The target is VapC, a bacterial ribonuclease that serves as the toxin of a toxin–antitoxin pair. The site has a largely hydrophobic patch around a tryptophan-bearing helix, neighbouring loops rich in polar and ring-shaped side chains, and several charged residues at its edges.

Target sequence: MRALLDVNVLIALLDQNHISHDPAWHWMESNIESGWATCPITQNGCVRIMSQPTYPNQHTAGEISQRLRQATHQEFHQFWADEVSILEPAIVNWDLLIGPRQLTDIYLLALAVKNNGRFITFDTRISTQMVHGAASEHLTVI

Starting design, a 66-residue minibinder with four helices: MRRRSSSRALDYISFNAYPTGKSIRERFGEGRVEELRAKLRALPDDDDDATEVVRRHIEDLLRELQ

All structures and binding outcomes here come from computation, with no experiment behind them. Each design makes swaps in the template, meaning the best binder so far, and is compared with it.

## Design 1: L10E+L61G

In the binder's first helix, Leu10 rests on target Trp25, Met28, Glu29 and Ile32. In its fourth, Leu61 touches target Ile19 and Pro56. The swapped binder is predicted to be far looser than the template.

No reliable pose emerges. Glutamate may be repelled by target Glu29, while glycine removes a hydrophobic side chain and tends to destabilize helices. Either could be responsible.

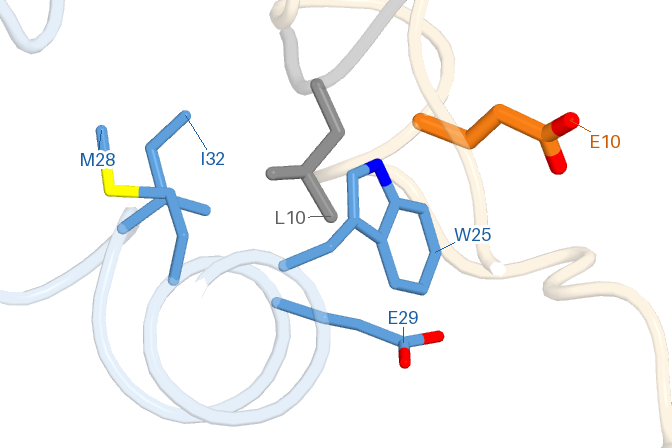
L10E with target Trp25, Met28, Glu29 and Ile32; close-ups show the old side chain gray, the new one orange and target residues blue. Throughout, dashed lines are the polar contacts of just the one model drawn; the text counts only contacts that most of the models share.

## Design 2: R27H+A50Y+D60I

Binder Arg27, in helix 2, only grazes the target. In helix 4, Ala50 touches target Gln52, and Asp60 touches target Ile19. Judged against the template, these swaps confer greatly diminished predicted binding.

The binder has no dependable placement. Tyrosine may be too bulky for the alanine's space, but the three effects cannot be separated.

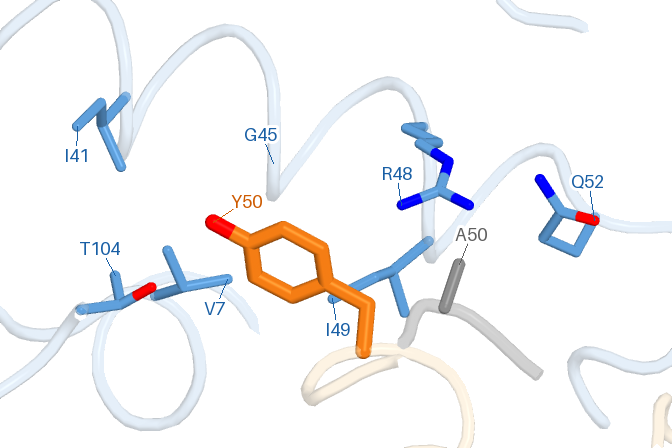
A50Y among target residues including Arg48, Ile49 and Gln52.

## Design 3: S6R+F15E+R32A

Binder Ser6, in helix 1, touches target Glu33. In the binder's loops, Phe15 lies against target Leu14 and Arg67, and Arg32 hydrogen-bonds to target Asn57. The prediction is essentially no change from the template.

Binder Arg6 reaches target Ile32 and hydrogen-bonds to the backbone of target Glu29. Binder Glu15 forms a salt bridge with target Arg67, while Ala32 loses contact. Gains and losses may cancel.

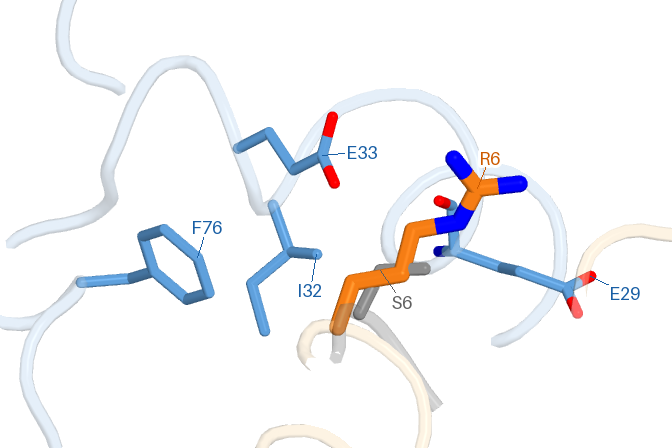
S6R beside target Glu29, Ile32, Glu33 and Phe76.

## Design 4: R3Q+A9F

Both positions lie in binder helix 1. Arg3 has no lasting contact, while Ala9 touches target Phe76 and makes a backbone hydrogen bond with target Gln74. This binder is expected to be on par with the template.

Binder Gln3 stays unengaged, and Phe9 contacts target Met28 and Ile32 instead of the alanine's partners. The ring appears to trade one set of contacts for another.

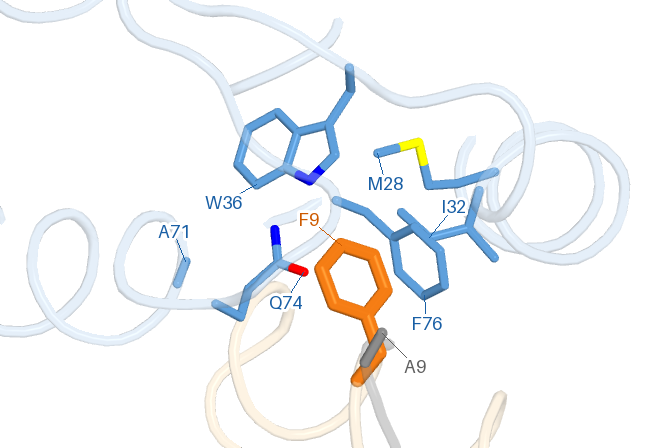
A9F with target Met28, Ile32, Gln74 and Phe76 among its neighbours.

## Design 5: A17K+G21R

In the binder's first loop, Ala17 touches target Gln16 and makes a backbone hydrogen bond with target His21, while Gly21 skims target Asp22. Relative to the template, the pair leaves modelled binding about unchanged.

Neither new side chain engages firmly. Binder Phe15 and Asn16 gain contacts as Tyr18 and Pro19 lose some, suggesting a loop that can rearrange at little cost.

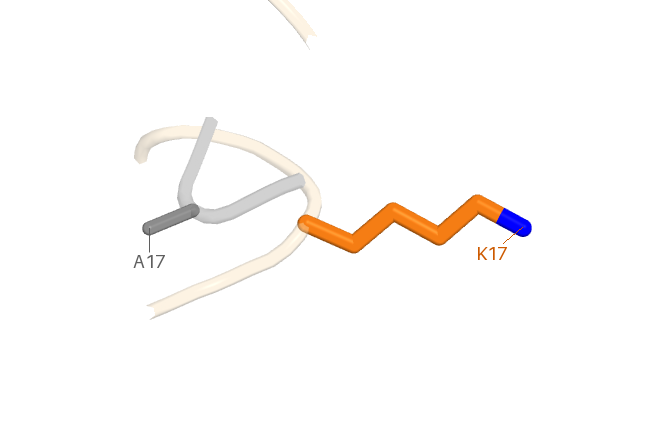
A17K, with the old binder laid onto the new pose and no target residue near enough to draw.

## Design 6: Y12A+L43Y+V53M

Binder Tyr12, in helix 1, brushes target Gln70, Ala71 and Gln74. The binder's loop residue Leu43 touches target Thr54, and Val53 in helix 4 meets target Ile49. The result is a predicted regression from the template.

Binder Ala12 stays marginal and Met53 keeps its partner, but Tyr43 disengages and Lys39 leaves target Pro56. A poorer fit along that target loop may outweigh the contacts gained elsewhere.

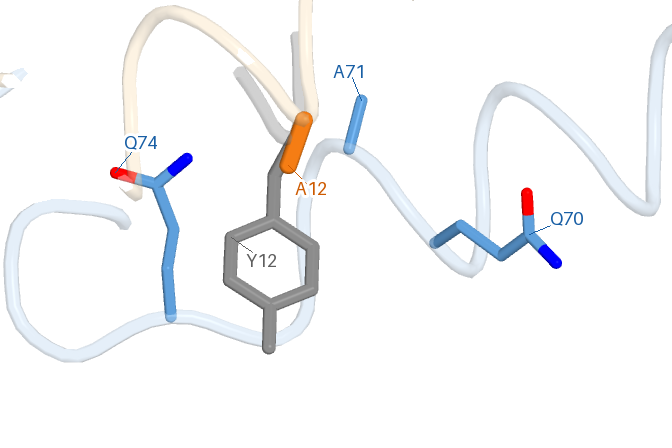
Y12A near target Gln70, Ala71 and Gln74.

## Design 7: L10K+R32S

Binder Leu10 sits on target Trp25, Met28, Glu29 and Ile32, and binder Arg32 bonds to target Asn57. Predicted binding is about as tight as the template's.

Binder Lys10 retains only target Trp25, and Ser32 has no stable partner. Leucine is therefore not essential at position 10. Lysine's hydrocarbon stem can lie on a ring, and its charge probably suits this acidic neighbourhood better than the glutamate in design 1.

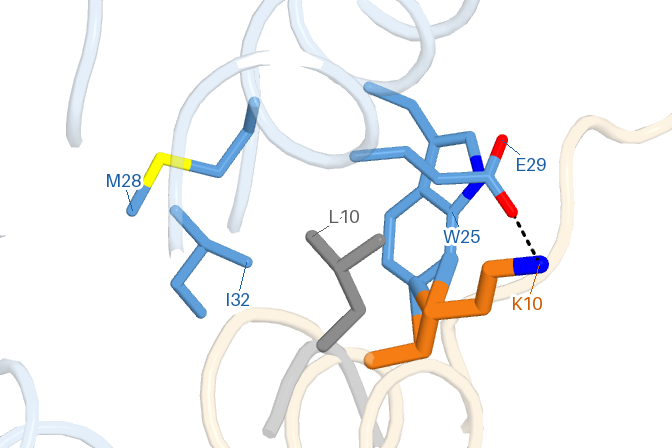
L10K facing target Trp25, Met28, Glu29 and Ile32.

## Design 8: Y18M+K39R+H57F

The binder's loop residue Tyr18 leans on target Trp25, and Lys39 in helix 3 touches target Pro56. Binder His57, in helix 4, nestles against target His18, Tyr55 and Pro56. Compared with the template, these swaps diminish computed binding.

No trustworthy pose is found. Three separate contact points change together, so the cause remains open.

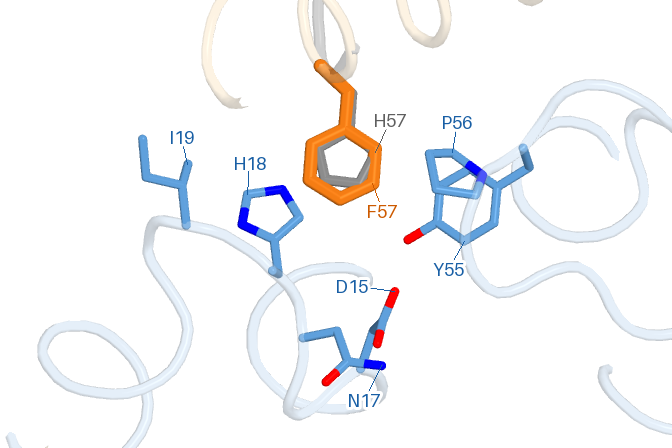
H57F among target residues including His18, Tyr55 and Pro56.

## Design 9: S6K+Y12L+A17G

Binder Ser6 touches target Glu33, and Tyr12 lies at the fringe near target Gln70, Ala71 and Gln74. Binder Ala17 contacts target Gln16 and His21. This is a predicted improvement, and it becomes the template with all three swaps.

Binder Lys6 lies along target Glu29, Ile32 and Glu33, hydrogen-bonding to the Glu29 backbone, and binder Ser5 gains a hydrogen bond to target Glu75. Leu12 and Gly17 of the binder make only faint contact. A long, positive side chain plausibly suits this acidic edge, although arginine made similar contacts in design 3 without a net gain. No single swap can take the credit.

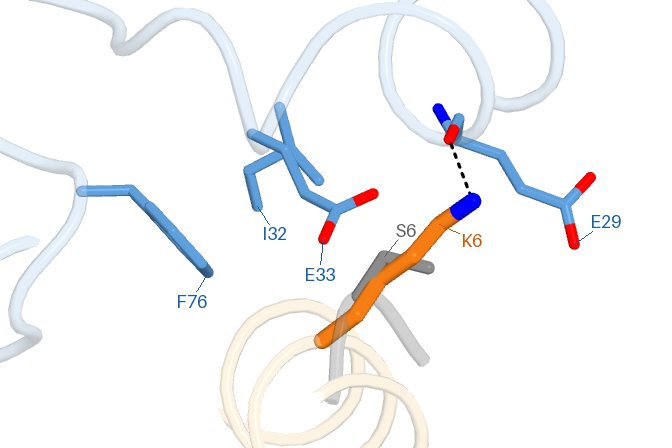
S6K beside target Glu29, Ile32, Glu33 and Phe76.

## Design 10: A9S+I13R+H57Y

In binder helix 1, Ala9 contacts target Gln74 and Phe76, and Ile13 sits on target Trp25, Met28 and Trp36. Binder His57 meets target His18, Tyr55 and Pro56. The modelled binder is much looser than the template.

The pose moves. Binder Ser9 and Arg13 have no steady partners, and Ser5 and Lys6 lose their hydrogen bonds, although Tyr57 gains bonds to target Asp15 and the Asn17 backbone. A charge aimed into the hydrophobic patch probably dislodges helix 1.

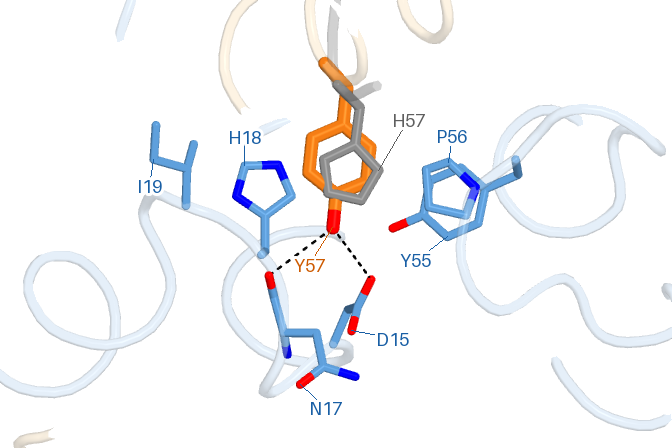
H57Y with target Asp15, Asn17, His18, Tyr55 and Pro56 among its neighbours.

## Design 11: F15L+L43F

These swaps exchange side chains between two binder loops. In this template, Phe15 touches target Arg67 and Gln70, and Leu43 touches target Thr54. Judged against the template, the exchange reduces predicted binding.

Binder Leu15 hardly reaches the target, while Phe43 keeps its partner. As in design 6, a ring at position 43 accompanies binder Lys39 leaving target Pro56, so either loop could account for the decline.

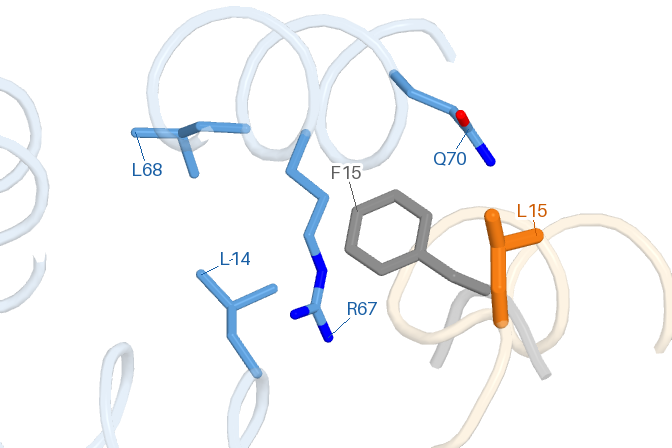
F15L near target Leu14, Arg67, Leu68 and Gln70.

## Design 12: A9S+H57Y

This repeats design 10 with Ile13 left intact. Binder Ala9 starts against target Gln74 and Phe76, and His57 against target His18, Tyr55 and Pro56. The prediction is a step back from the template.

Binder Ser9 keeps both partners, while Tyr57 adds target Ile19 and a hydrogen bond to the target Asn17 backbone. These contacts do not explain the decline. It is milder than in design 10, however, which isolates I13R as an additional cost there.

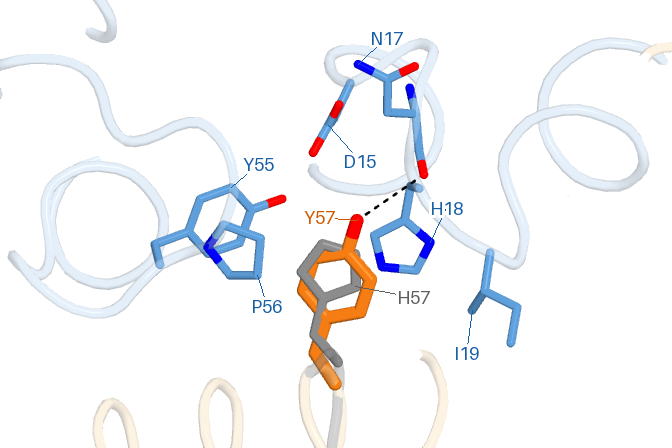
H57Y beside target residues including Asn17, His18, Ile19, Tyr55 and Pro56.

## Design 13: L43K+H57F

Binder Leu43 covers target Thr54, and His57 lies against target His18, Tyr55 and Pro56. This binder is expected to hold far more loosely than the template.

Binder Lys43 loses contact, while Phe57 keeps all three partners. Losing leucine's packing may be costly, and phenylalanine may fit poorly where a smaller, polar ring sat.

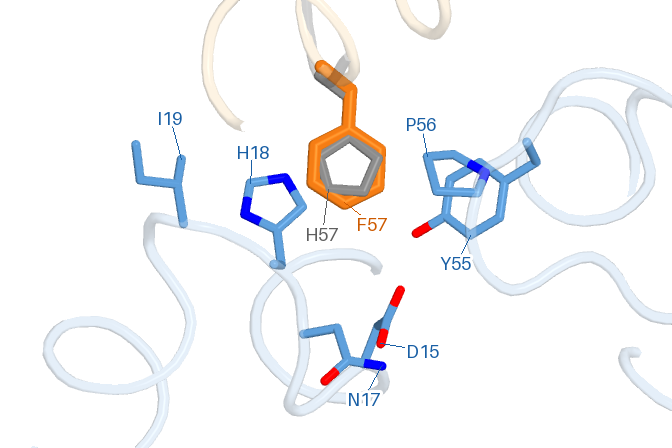
H57F with target His18, Tyr55, Pro56 and nearby residues.

## Design 14: R32A+K39R

Binder Arg32 hydrogen-bonds to target Asn57, and Lys39 rests on target Pro56. Set against the template, the swaps weaken computed binding.

Binder Ala32 disengages, while Arg39 touches target Thr54 and bonds to the backbone of target Tyr55 and Pro56. Elsewhere, binder Tyr18 and Pro19 leave target Trp25, and binder Ile24 leaves target Ile19. Since R32A was tolerated in design 3, K39R is the likelier cause, perhaps gaining its bonds at the expense of distant packing.

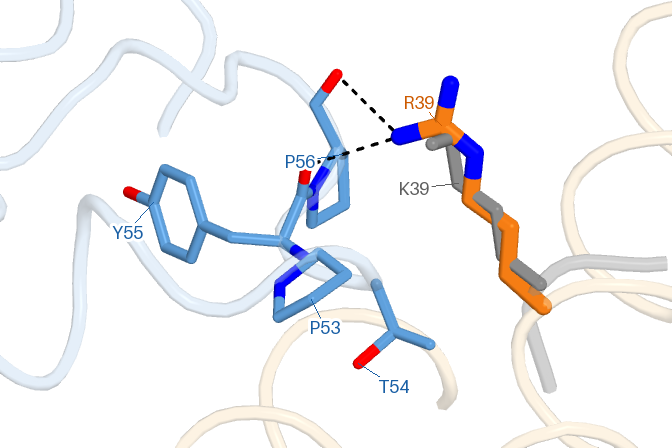
K39R along target Pro53, Thr54, Tyr55 and Pro56.

## Design 15: S14G+Y18F

Ser14 and Tyr18, both in the binder's first loop, touch target Trp25. The modelled outcome is a regression from the template.

Binder Phe18 stays on the tryptophan, but Gly14 loses contact, and Ser5 loses its bond to target Glu75. Glycine may loosen the loop, though tyrosine's missing hydroxyl could also matter.

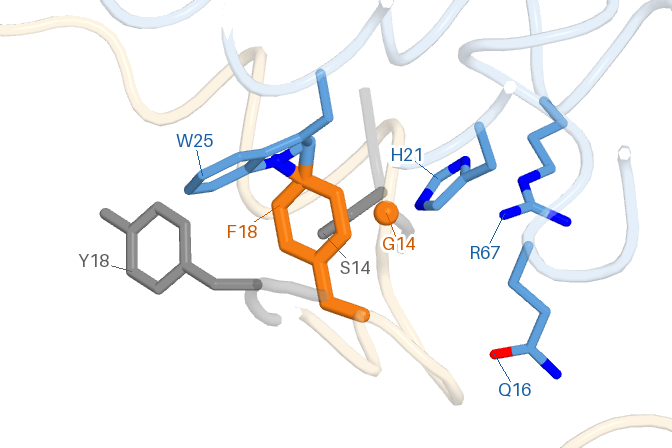
S14G+Y18F near target Gln16, His21, Trp25 and Arg67.

## Design 16: D48Q+H57V

The binder's loop residue Asp48 forms a salt bridge with target Arg48, and binder His57 touches target His18, Tyr55 and Pro56. Predicted binding is on par with the template.

Binder Gln48 hydrogen-bonds to the same arginine, and Val57 keeps target Tyr55 and Pro56. Binder Arg32 loses its hydrogen bond. Position 57 apparently needs no ring, and size may explain why the designs with phenylalanine or tyrosine there fare worse.

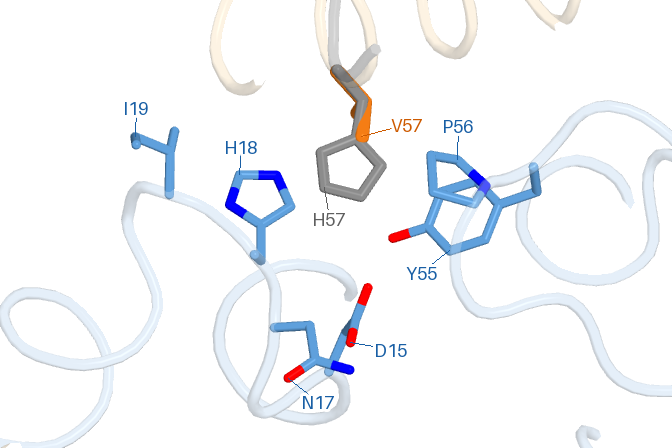
H57V among target residues including His18, Tyr55 and Pro56.

## Design 17: F15P+E52R

The binder's loop residue Phe15 touches target Arg67 and Gln70, and Glu52 in helix 4 just reaches target Arg101. Judged against the template, the pair confers improved predicted binding, and both swaps are kept.

Backbone hydrogen bonds appear between binder Pro15 and target Gln16, binder Ile13 and target Arg67, and binder Gly17 and target His21. Binder Ser14 also bonds to the backbone of target Leu13. Proline restricts backbone motion and may hold the loop in a complementary shape. Binder Arg52 looks less helpful: it puts a like charge near target Arg101, which loses its salt bridge to binder Asp49. The loop is the more plausible source of the gain, but neither swap is tested alone.

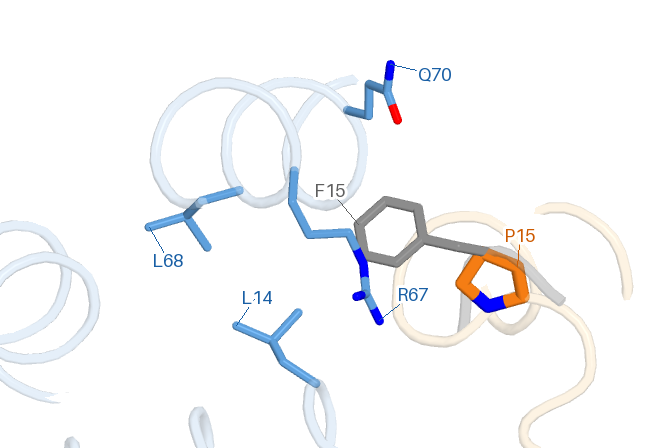
F15P near target Leu14, Arg67, Leu68 and Gln70.

## What the target asks of a binder

The best design overall is design 17, carrying S6K+Y12L+F15P+A17G+E52R. It has a confidently modelled interface and is predicted to bind far better than the starting design.

Final sequence: MRRRSKSRALDLISPNGYPTGKSIRERFGEGRVEELRAKLRALPDDDDDATRVVRRHIEDLLRELQ

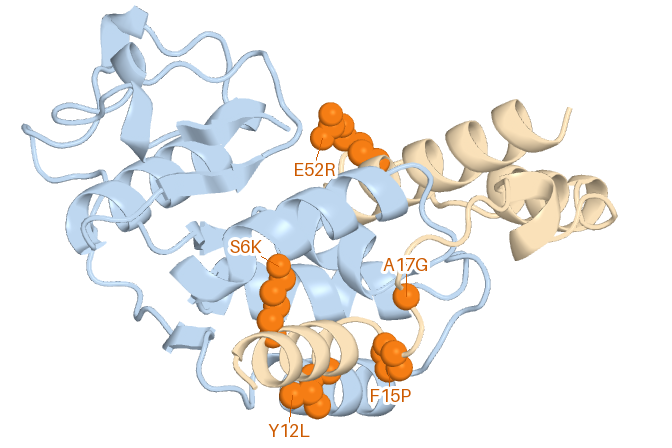
The whole final complex, with the target pale blue, the binder pale orange and side chains that differ from the start as orange spheres.

The predictions favor a first helix seated on the target's Trp25, Met28, Ile32 and Trp36 patch, with hydrophobic isoleucine at binder position 13 and leucine, or lysine, at 10. Lysine at 6 fits beside target Glu29 and Glu33. In the following loop, they favor proline at 15 with a network of backbone hydrogen bonds, while binder Ser14, Tyr18 and Pro19 cover target Trp25.

On the other side, target Thr54, Tyr55 and Pro56 support binder Lys39, Leu43 and the hydrophobic face of helix 4, including Val54, Ile58 and Leu61. The predictions favor modest size at binder position 57, either histidine or valine. The hydrogen bond from binder Arg32 appears dispensable, and position 48 accepts a neutral hydrogen-bonding side chain.

The clearest thing to avoid is arginine at binder position 13. Larger rings at 57, replacements for Leu43, arginine at 39 and glutamate at 10 appear only in designs predicted to bind worse, though always alongside other swaps.